A binder for this site on a Corynebacterium peptidase must recognize a surface assembled from distant parts of one chain. Both ends of the target lie here alongside loops and short stretches of helix, so exposed backbone, nonpolar side chains and charged groups all need suitable partners at once.

The target sequence is: MRMSNRSEMDFCPGVGIGHVSLGATGVSVLSFAAAGSGAGAVASVDVRGGGPGTRETDLLAPENTVGAVQAIVLAGGSAYGLAAADGAMAELESRGAGFRVFGPDSDGPVVPIVPAAVIFDLAVGDPQHRPTAADGQRATARALENFDGVANTTSTSNIGAGCGATAGKLRGGFGQASREVAGYQVSAAVVANPVGEVVDAATGRLFGAPERAPVDPERFADLPSPAASLNTTIGVIATNAPLSKAQLRRLAMCGHDGISWAVRPAHSPLDGDTLFAVSTAAKETVAKESADSPHNSSSMVDDPATTTETMTTETITTEMMTALCAASSQVVCDAIVHAVVHAEPGYGLPTYSQLAKAANFAN

The starting design, a 74-residue minibinder, is: MEKLLKELEEALKGQEGEIIVHLQGDFSDDQVDQVADRIIKYVEKNADEDEDWTMNVSKDEDGNTYIHAHPEDR

Backbone model:
Amino acid sequence: MRMSNRSEMDFCPGVGIGHVSLGATGVSVLSFAAAGSGAGAVASVDVRGGGPGTRETDLLAPENTVGAVQAIVLAGGSAYGLAAADGAMAELESRGAGFRVFGPDSDGPVVPIVPAAVIFDLAVGDPQHRPTAADGQRATARALENFDGVANTTSTSNIGAGCGATAGKLRGGFGQASREVAGYQVSAAVVANPVGEVVDAATGRLFGAPERAPVDPERFADLPSPAASLNTTIGVIATNAPLSKAQLRRLAMCGHDGISWAVRPAHSPLDGDTLFAVSTAAKETVAKESADSPHNSSSMVDDPATTTETMTTETITTEMMTALCAASSQVVCDAIVHAVVHAEPGYGLPTYSQLAKAANFAN
Amino acid sequence: MEKLLKELEEALKGQEGEIIVHLQGDFSDDQVDQVADRIIKYVEKNADEDEDWTMNVSKDEDGNTYIHAHPEDR
């Protein structure tokens, strides 16, 4: 048994997480640079919020050509924080990671593919202090150093992009959760900054974890209403299951149910709710489409001329996909709870830890 | 502190699945460490041997201390 003042969580293999904290804002980068042959991870996205701040999301549609991404940036600073993705691209380029424009064997230029999403946190702390490209570069370097997926640890959820996050009346943050399902891992990393509440005002219980200690409903009711109405939950769902881009889109869609379990109301016009989904499984197979069959036979043949979209030799059955999707909903919900529970006092923002039912001692 | 630590041990007996302790007022770092150590000992005695736990300790601007210990996922 081990007791730690840090949350230590296993995360999906093939993901490195790096943070840069800037007081009440920051950057969190998920890197996939060592996920197999250096092609990155297969990715898709689903956007449910009415006011998203995103970059490079169209290329992740299942019908579009890009087969892999090298990193995903989550940032504070509203639209200004999208600049951190330029820094992530610069760091990845310096390491030769990205789409090789003139083919896989060329020494020509690489183009890192780095989708991003941001939260609005400008009402917390100094609104002029926003993530820059340099901050994104540093966070990416840290993500690459932490690559190996052993344990991505933090002592607080108020790290990186989670520094200035708010969840209704309470401080939010950067949260993580992981589950093993069908022989694979499904993990979520989120920034919990929703418009809605995470606490049921009538009972004081967390919507996403009603078994945890309630907050005092009268104290919660007396908390000031949030000053800003723009908010969002953003995140990445990662799995080592060998999913196609279309299956990852389904995984992301089901992940949004996890936001709805933890947050009420969810997906409002004022939210920018955005979930990326990535697969870190190595892929070098020839895929055949079965036109009229719900189940495909796969081959163990490697084809170096095939794109990174080539399916593996393992077939993900409908039953396995159902279980992976259910896990995505659960890990997103759990990651939001983790963010709220591990928030620390600061900037006049009340926390779950301050209001939760506790054994009290005075000095 | 001896009286407080004894009262803490009694309060911990009623807790299930997580431990939440608030220290109101200006406890020194040494006093907070003593409370934290007692919580660790309680968890070591009462939790499953292969269960990992995390403990967060934070302070607000008024000097109040918030301690939350809970099991991690496996």

The binder's first strand pairs with the target's C-terminal segment around A359 and F361, while its second pairs with the target's N-terminal segment at R2 and S4. Each design makes one change to the baseline, the best design so far. All structures and outcomes described here are computed predictions, and none has been checked by experiment.

## Design 1: L23→I

With L23→I, in the binder's first strand, the design ranks far worse. Leucine rests against target F361, whereas isoleucine hardly reaches the ring, and the backbone hydrogen bond from binder D26 to target N363 disappears. Since the side chains are isomers, shape is the likely cause: isoleucine branches closer to the backbone.

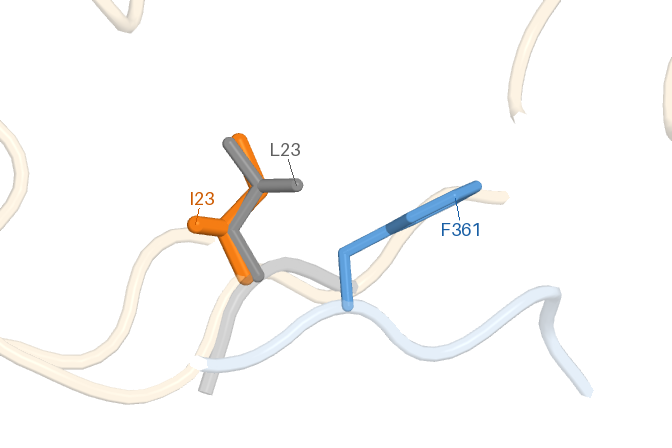
L23→I beside target F361, with the old side chain in gray, the new one in orange and the target in blue. Here and below, any dashes link polar atoms that lie close in one sampled model; some don't hold up in repeat predictions, and the text doesn't count them.

## Design 2: Y66→L

Y66→L, in the third strand, is predicted to be very harmful. Tyrosine lies against target P345 and Q354, and aromatic rings often stack well on proline. The leucine design cannot be placed reliably on the target, so loss of that flat surface is only a plausible explanation.

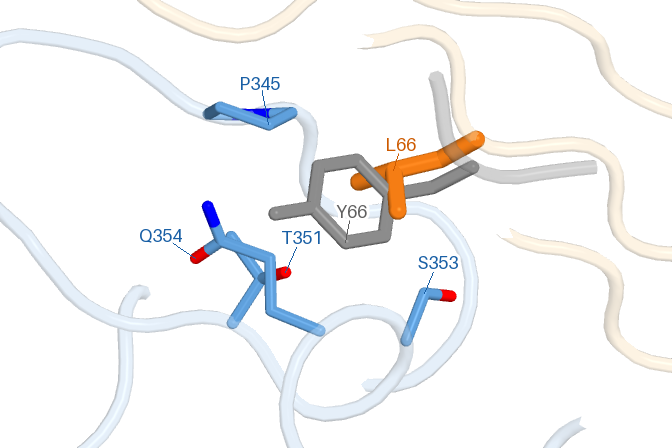
Y66→L with target P345, T351, S353 and Q354.

## Design 3: L8→Y

Changing the first helix by L8→Y leaves the ranking about the same. Either side chain touches target F361, which suggests room for a larger ring but little to gain from it. The baseline keeps leucine.

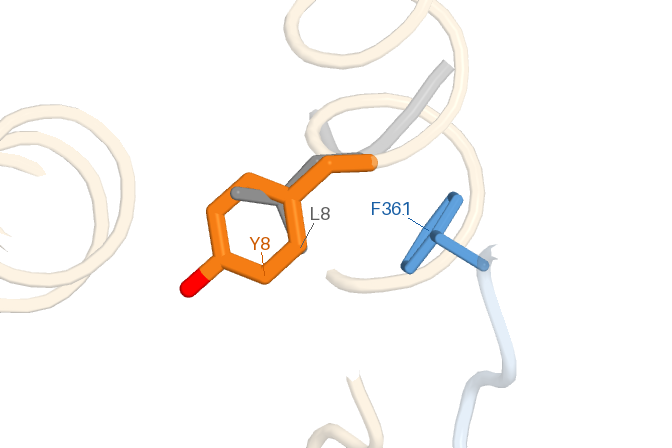
L8→Y beside target F361.

## Design 4: H22→N

The modelled interaction gets weaker with H22→N, in the first strand. Histidine hydrogen-bonds to the backbone of target S353 and touches Q354, A358 and N360. Asparagine preserves the strand pairing and hydrogen-bonds to target N360, but gives up the other side-chain contacts, probably through its shorter reach. Binder T54 also trades its bond to target S4 for contact with S7.

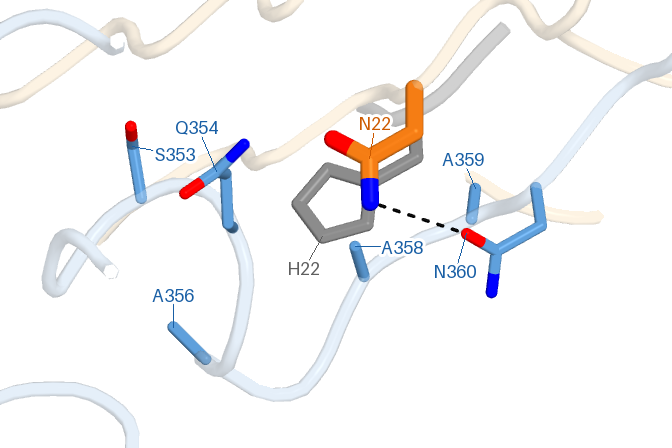
H22→N among target S353, Q354, A358 and N360.

## Design 5: Q24→F

Q24→F, further along the first strand, ranks far worse. Glutamine sits against target A362 while its backbone pairs with target F361 and N363. A rigid ring might disturb this pairing, but the design yields no trustworthy bound structure in which to check.

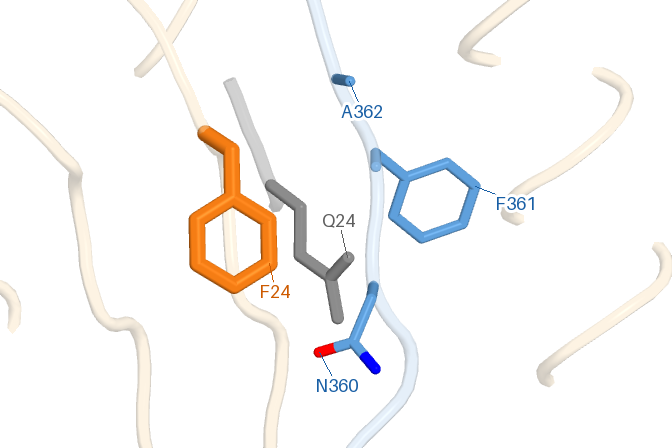
Q24→F with target N360, F361 and A362.

## Design 6: S58→K

In the second strand, S58→K makes the modelled interaction much weaker. Serine fits against target E344, which might seem to invite a positive charge. The lysine design has no dependable placement, so the cause is uncertain, though a long side chain may simply lack room.

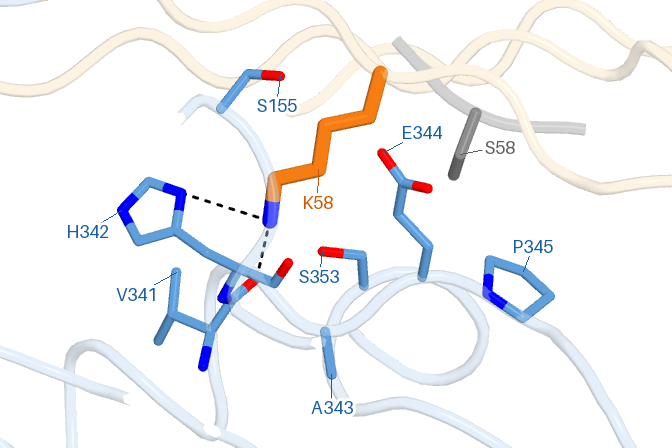
S58→K near target V341, H342, E344 and P345.

## Design 7: T54→I

T54→I, also in the second strand, is predicted to be helpful. Threonine's hydrogen bond to the backbone of target S4 gives way to packing against target S7 and H342. Binder D52 gains contact with target R2, and binder E72 gains hydrogen bonds to target S7 and the M9 backbone. Isoleucine keeps the branching that suits a strand, and its added nonpolar surface probably helps repay the lost bond. This design becomes the baseline.

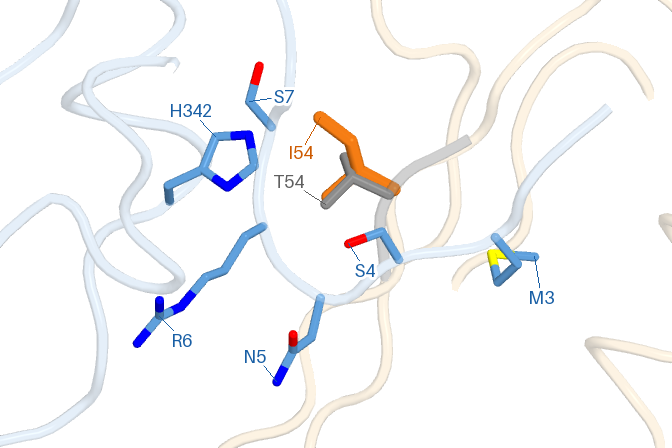
T54→I with target M3 through S7 and H342.

## Design 8: I20→F

The design carrying I20→F, in the first strand, ranks better. Isoleucine's side chain meets only target A358, while phenylalanine also reaches A213, Y352, S353 and A356, with the backbone pairing to target A359 intact. The ring appears to fill a recess that isoleucine leaves open. Elsewhere, binder E61 gains a hydrogen bond to the backbone of target Y347, while binder H22 and E72 lose hydrogen bonds. The change is carried forward.

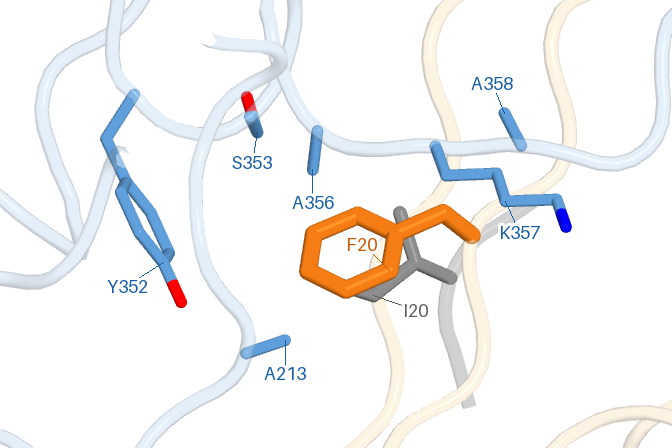
I20→F among target A213, Y352, S353, A356 and A358.

## Design 9: I54→E

I54→E, in the second strand, greatly weakens the modelled interaction. The baseline's isoleucine presses against target S7, but glutamate only grazes its target neighbours and forms no salt bridge with R6. Binder H70 also loses its hydrogen bond to target H342. Taken with the threonine result, this suggests a position that rewards nonpolar packing over polarity or charge. Isoleucine stays.

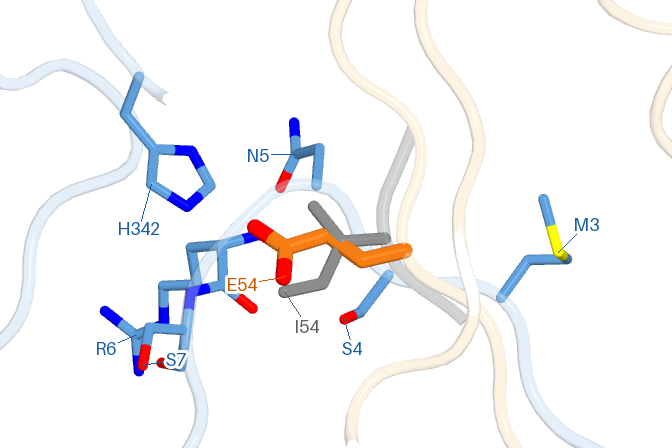
I54→E with target M3 through S7 and H342.

## Design 10: E44→D

E44→D, in the second helix, is predicted to be harmless but brings no gain. Aspartate retains the charge and the contact with target M1, so side-chain length seems to matter little here. The baseline is unchanged.

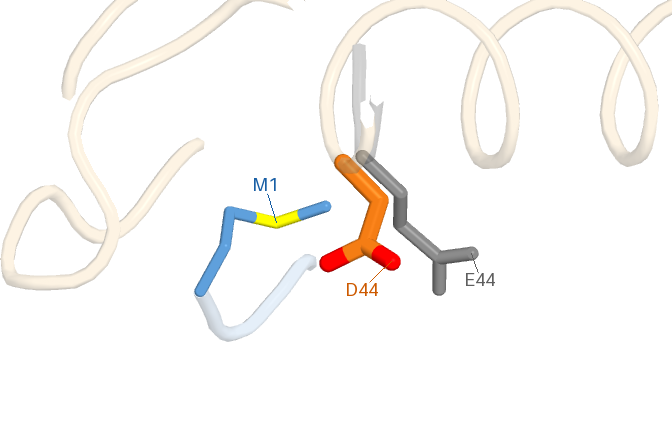
E44→D beside target M1.

## Design 11: R74→L

At the binder's C-terminus, R74→L makes the modelled interaction stronger. Arginine's hydrogen bond to the backbone of target E211 is lost, but leucine settles against target R212 and keeps the backbone's bond to it. The gain may come from covering the hydrocarbon portion of R212, from removing a neighbouring positive charge, or from both. Leucine joins the baseline.

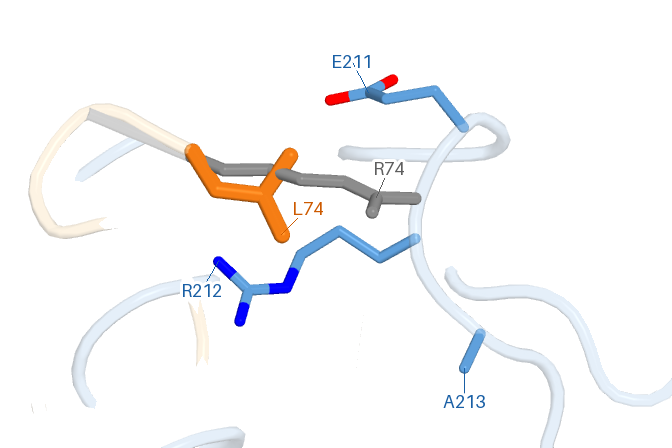
R74→L with target E211, R212 and A213.

## Design 12: V21→M

V21→M, in the first strand, ranks worse. Valine touches target F361, whereas methionine contacts target A359 instead. The longer, more flexible chain probably leaves the aromatic ring less snugly enclosed, and valine is retained.

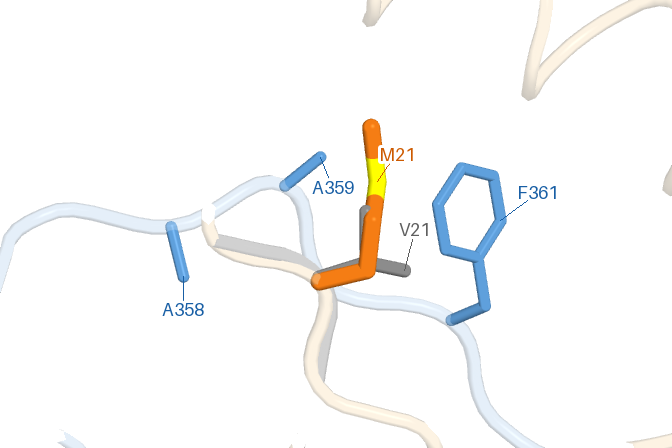
V21→M with target A358, A359 and F361.

## Design 13: H22→N

Made on the present baseline, H22→N ranks about the same. Asparagine again keeps the first strand paired and bonds to target N360, while losing histidine's contacts with target S353, Q354 and A358. Binder F20 also loses touch with target S353. The changes adopted since design 4 may cushion these losses, but the contacts do not show why the outcome differs. Histidine remains.

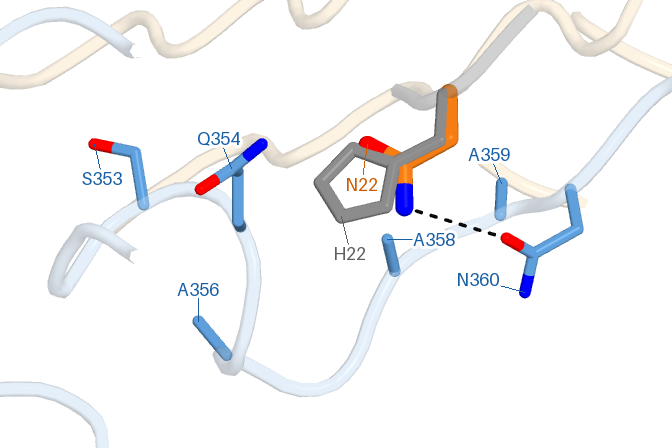
H22→N with target S353, Q354, A358 and N360.

## Design 14: E49→P

The modelled interaction is essentially unchanged by E49→P, in the loop before the second strand. Each residue makes a backbone hydrogen bond with target M1. Proline lacks an amide hydrogen but can still accept a bond through its carbonyl, which may explain the tolerance. The change is not adopted.

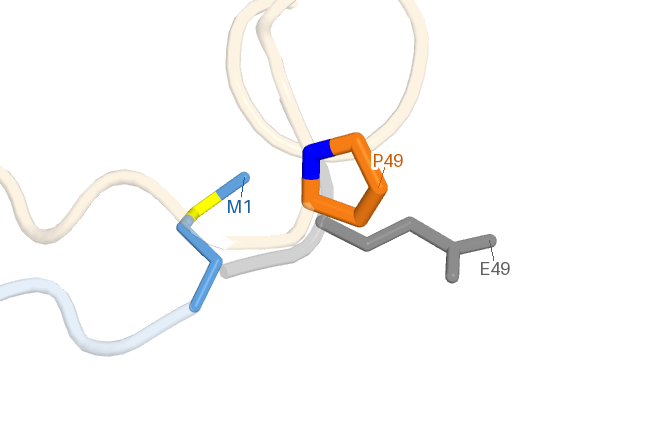
E49→P beside target M1.

## Design 15: I40→N

With I40→N, in the second helix, the ranking holds roughly level. Asparagine touches target M3 as isoleucine does, despite being polar. Binder V43, W53 and M55 also contact that methionine and may supply enough nonpolar cover. The baseline keeps isoleucine.

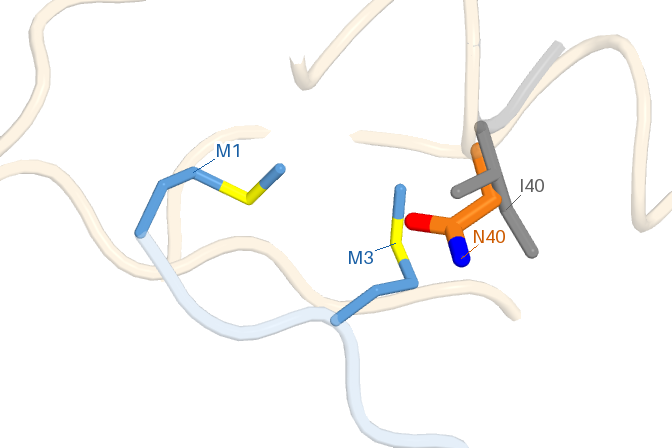
I40→N with target M1 and M3.

## Design 16: K59→R

K59→R, in the second strand, is predicted to be neutral. Both side chains are positive and merely brush target P345, so the exchange probably alters little that the target encounters. Lysine is kept.

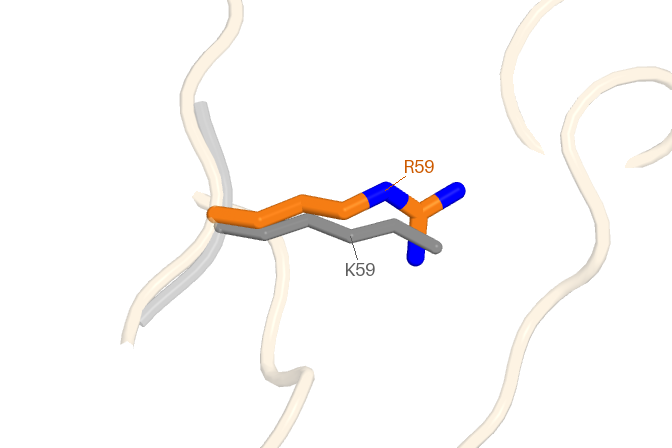
K59→R, with no target residue near enough to be drawn.

## The final design and the site's preferences

The best design overall is design 11, which combines T54→I, I20→F and R74→L. It ranks far better than the start, and its interface is predicted with confidence.

Its sequence is: MEKLLKELEEALKGQEGEIFVHLQGDFSDDQVDQVADRIIKYVEKNADEDEDWIMNVSKDEDGNTYIHAHPEDL

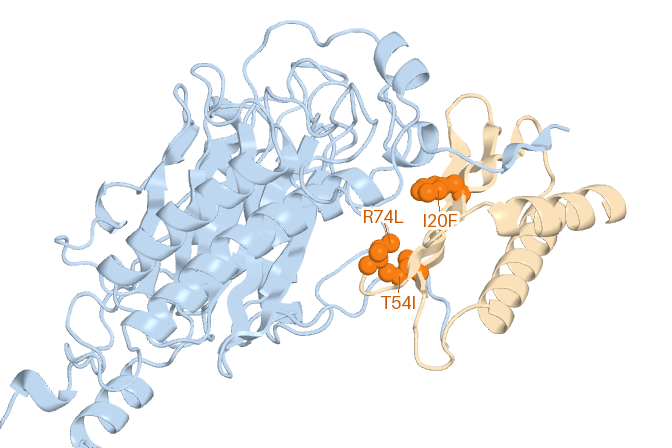
The final complex, with the target in pale blue, the binder in pale orange and the side chains that differ from the start as orange spheres.

The predictions favor a binder that pairs its backbone with both ends of the target, through binder positions 20, 22 and 24 on one strand and 53 and 55 on another. On that framework, they favor well-fitted nonpolar side chains: an aromatic ring at 20 among target A213, Y352 and A358, isoleucine at 54 against target S7, and leucine at 74 against target R212. Binder V21 and L23 are best kept around target F361, as are Q24 beside target A362, the small S58 beside target E344 and the aromatic Y66 on target P345. Histidine is the safer choice at 22, although its advantage depends on the surrounding sequence.

Binder positions 8, 40, 44, 49 and 59 each tolerate the one substitution tried, without predicted gain. The predictions argue against reshaping the side chains at 21 and 23, adding a bulky ring at 24 or removing the ring at 66. They also disfavor glutamate at 54 and lysine at 58, even though each has an oppositely charged target residue nearby.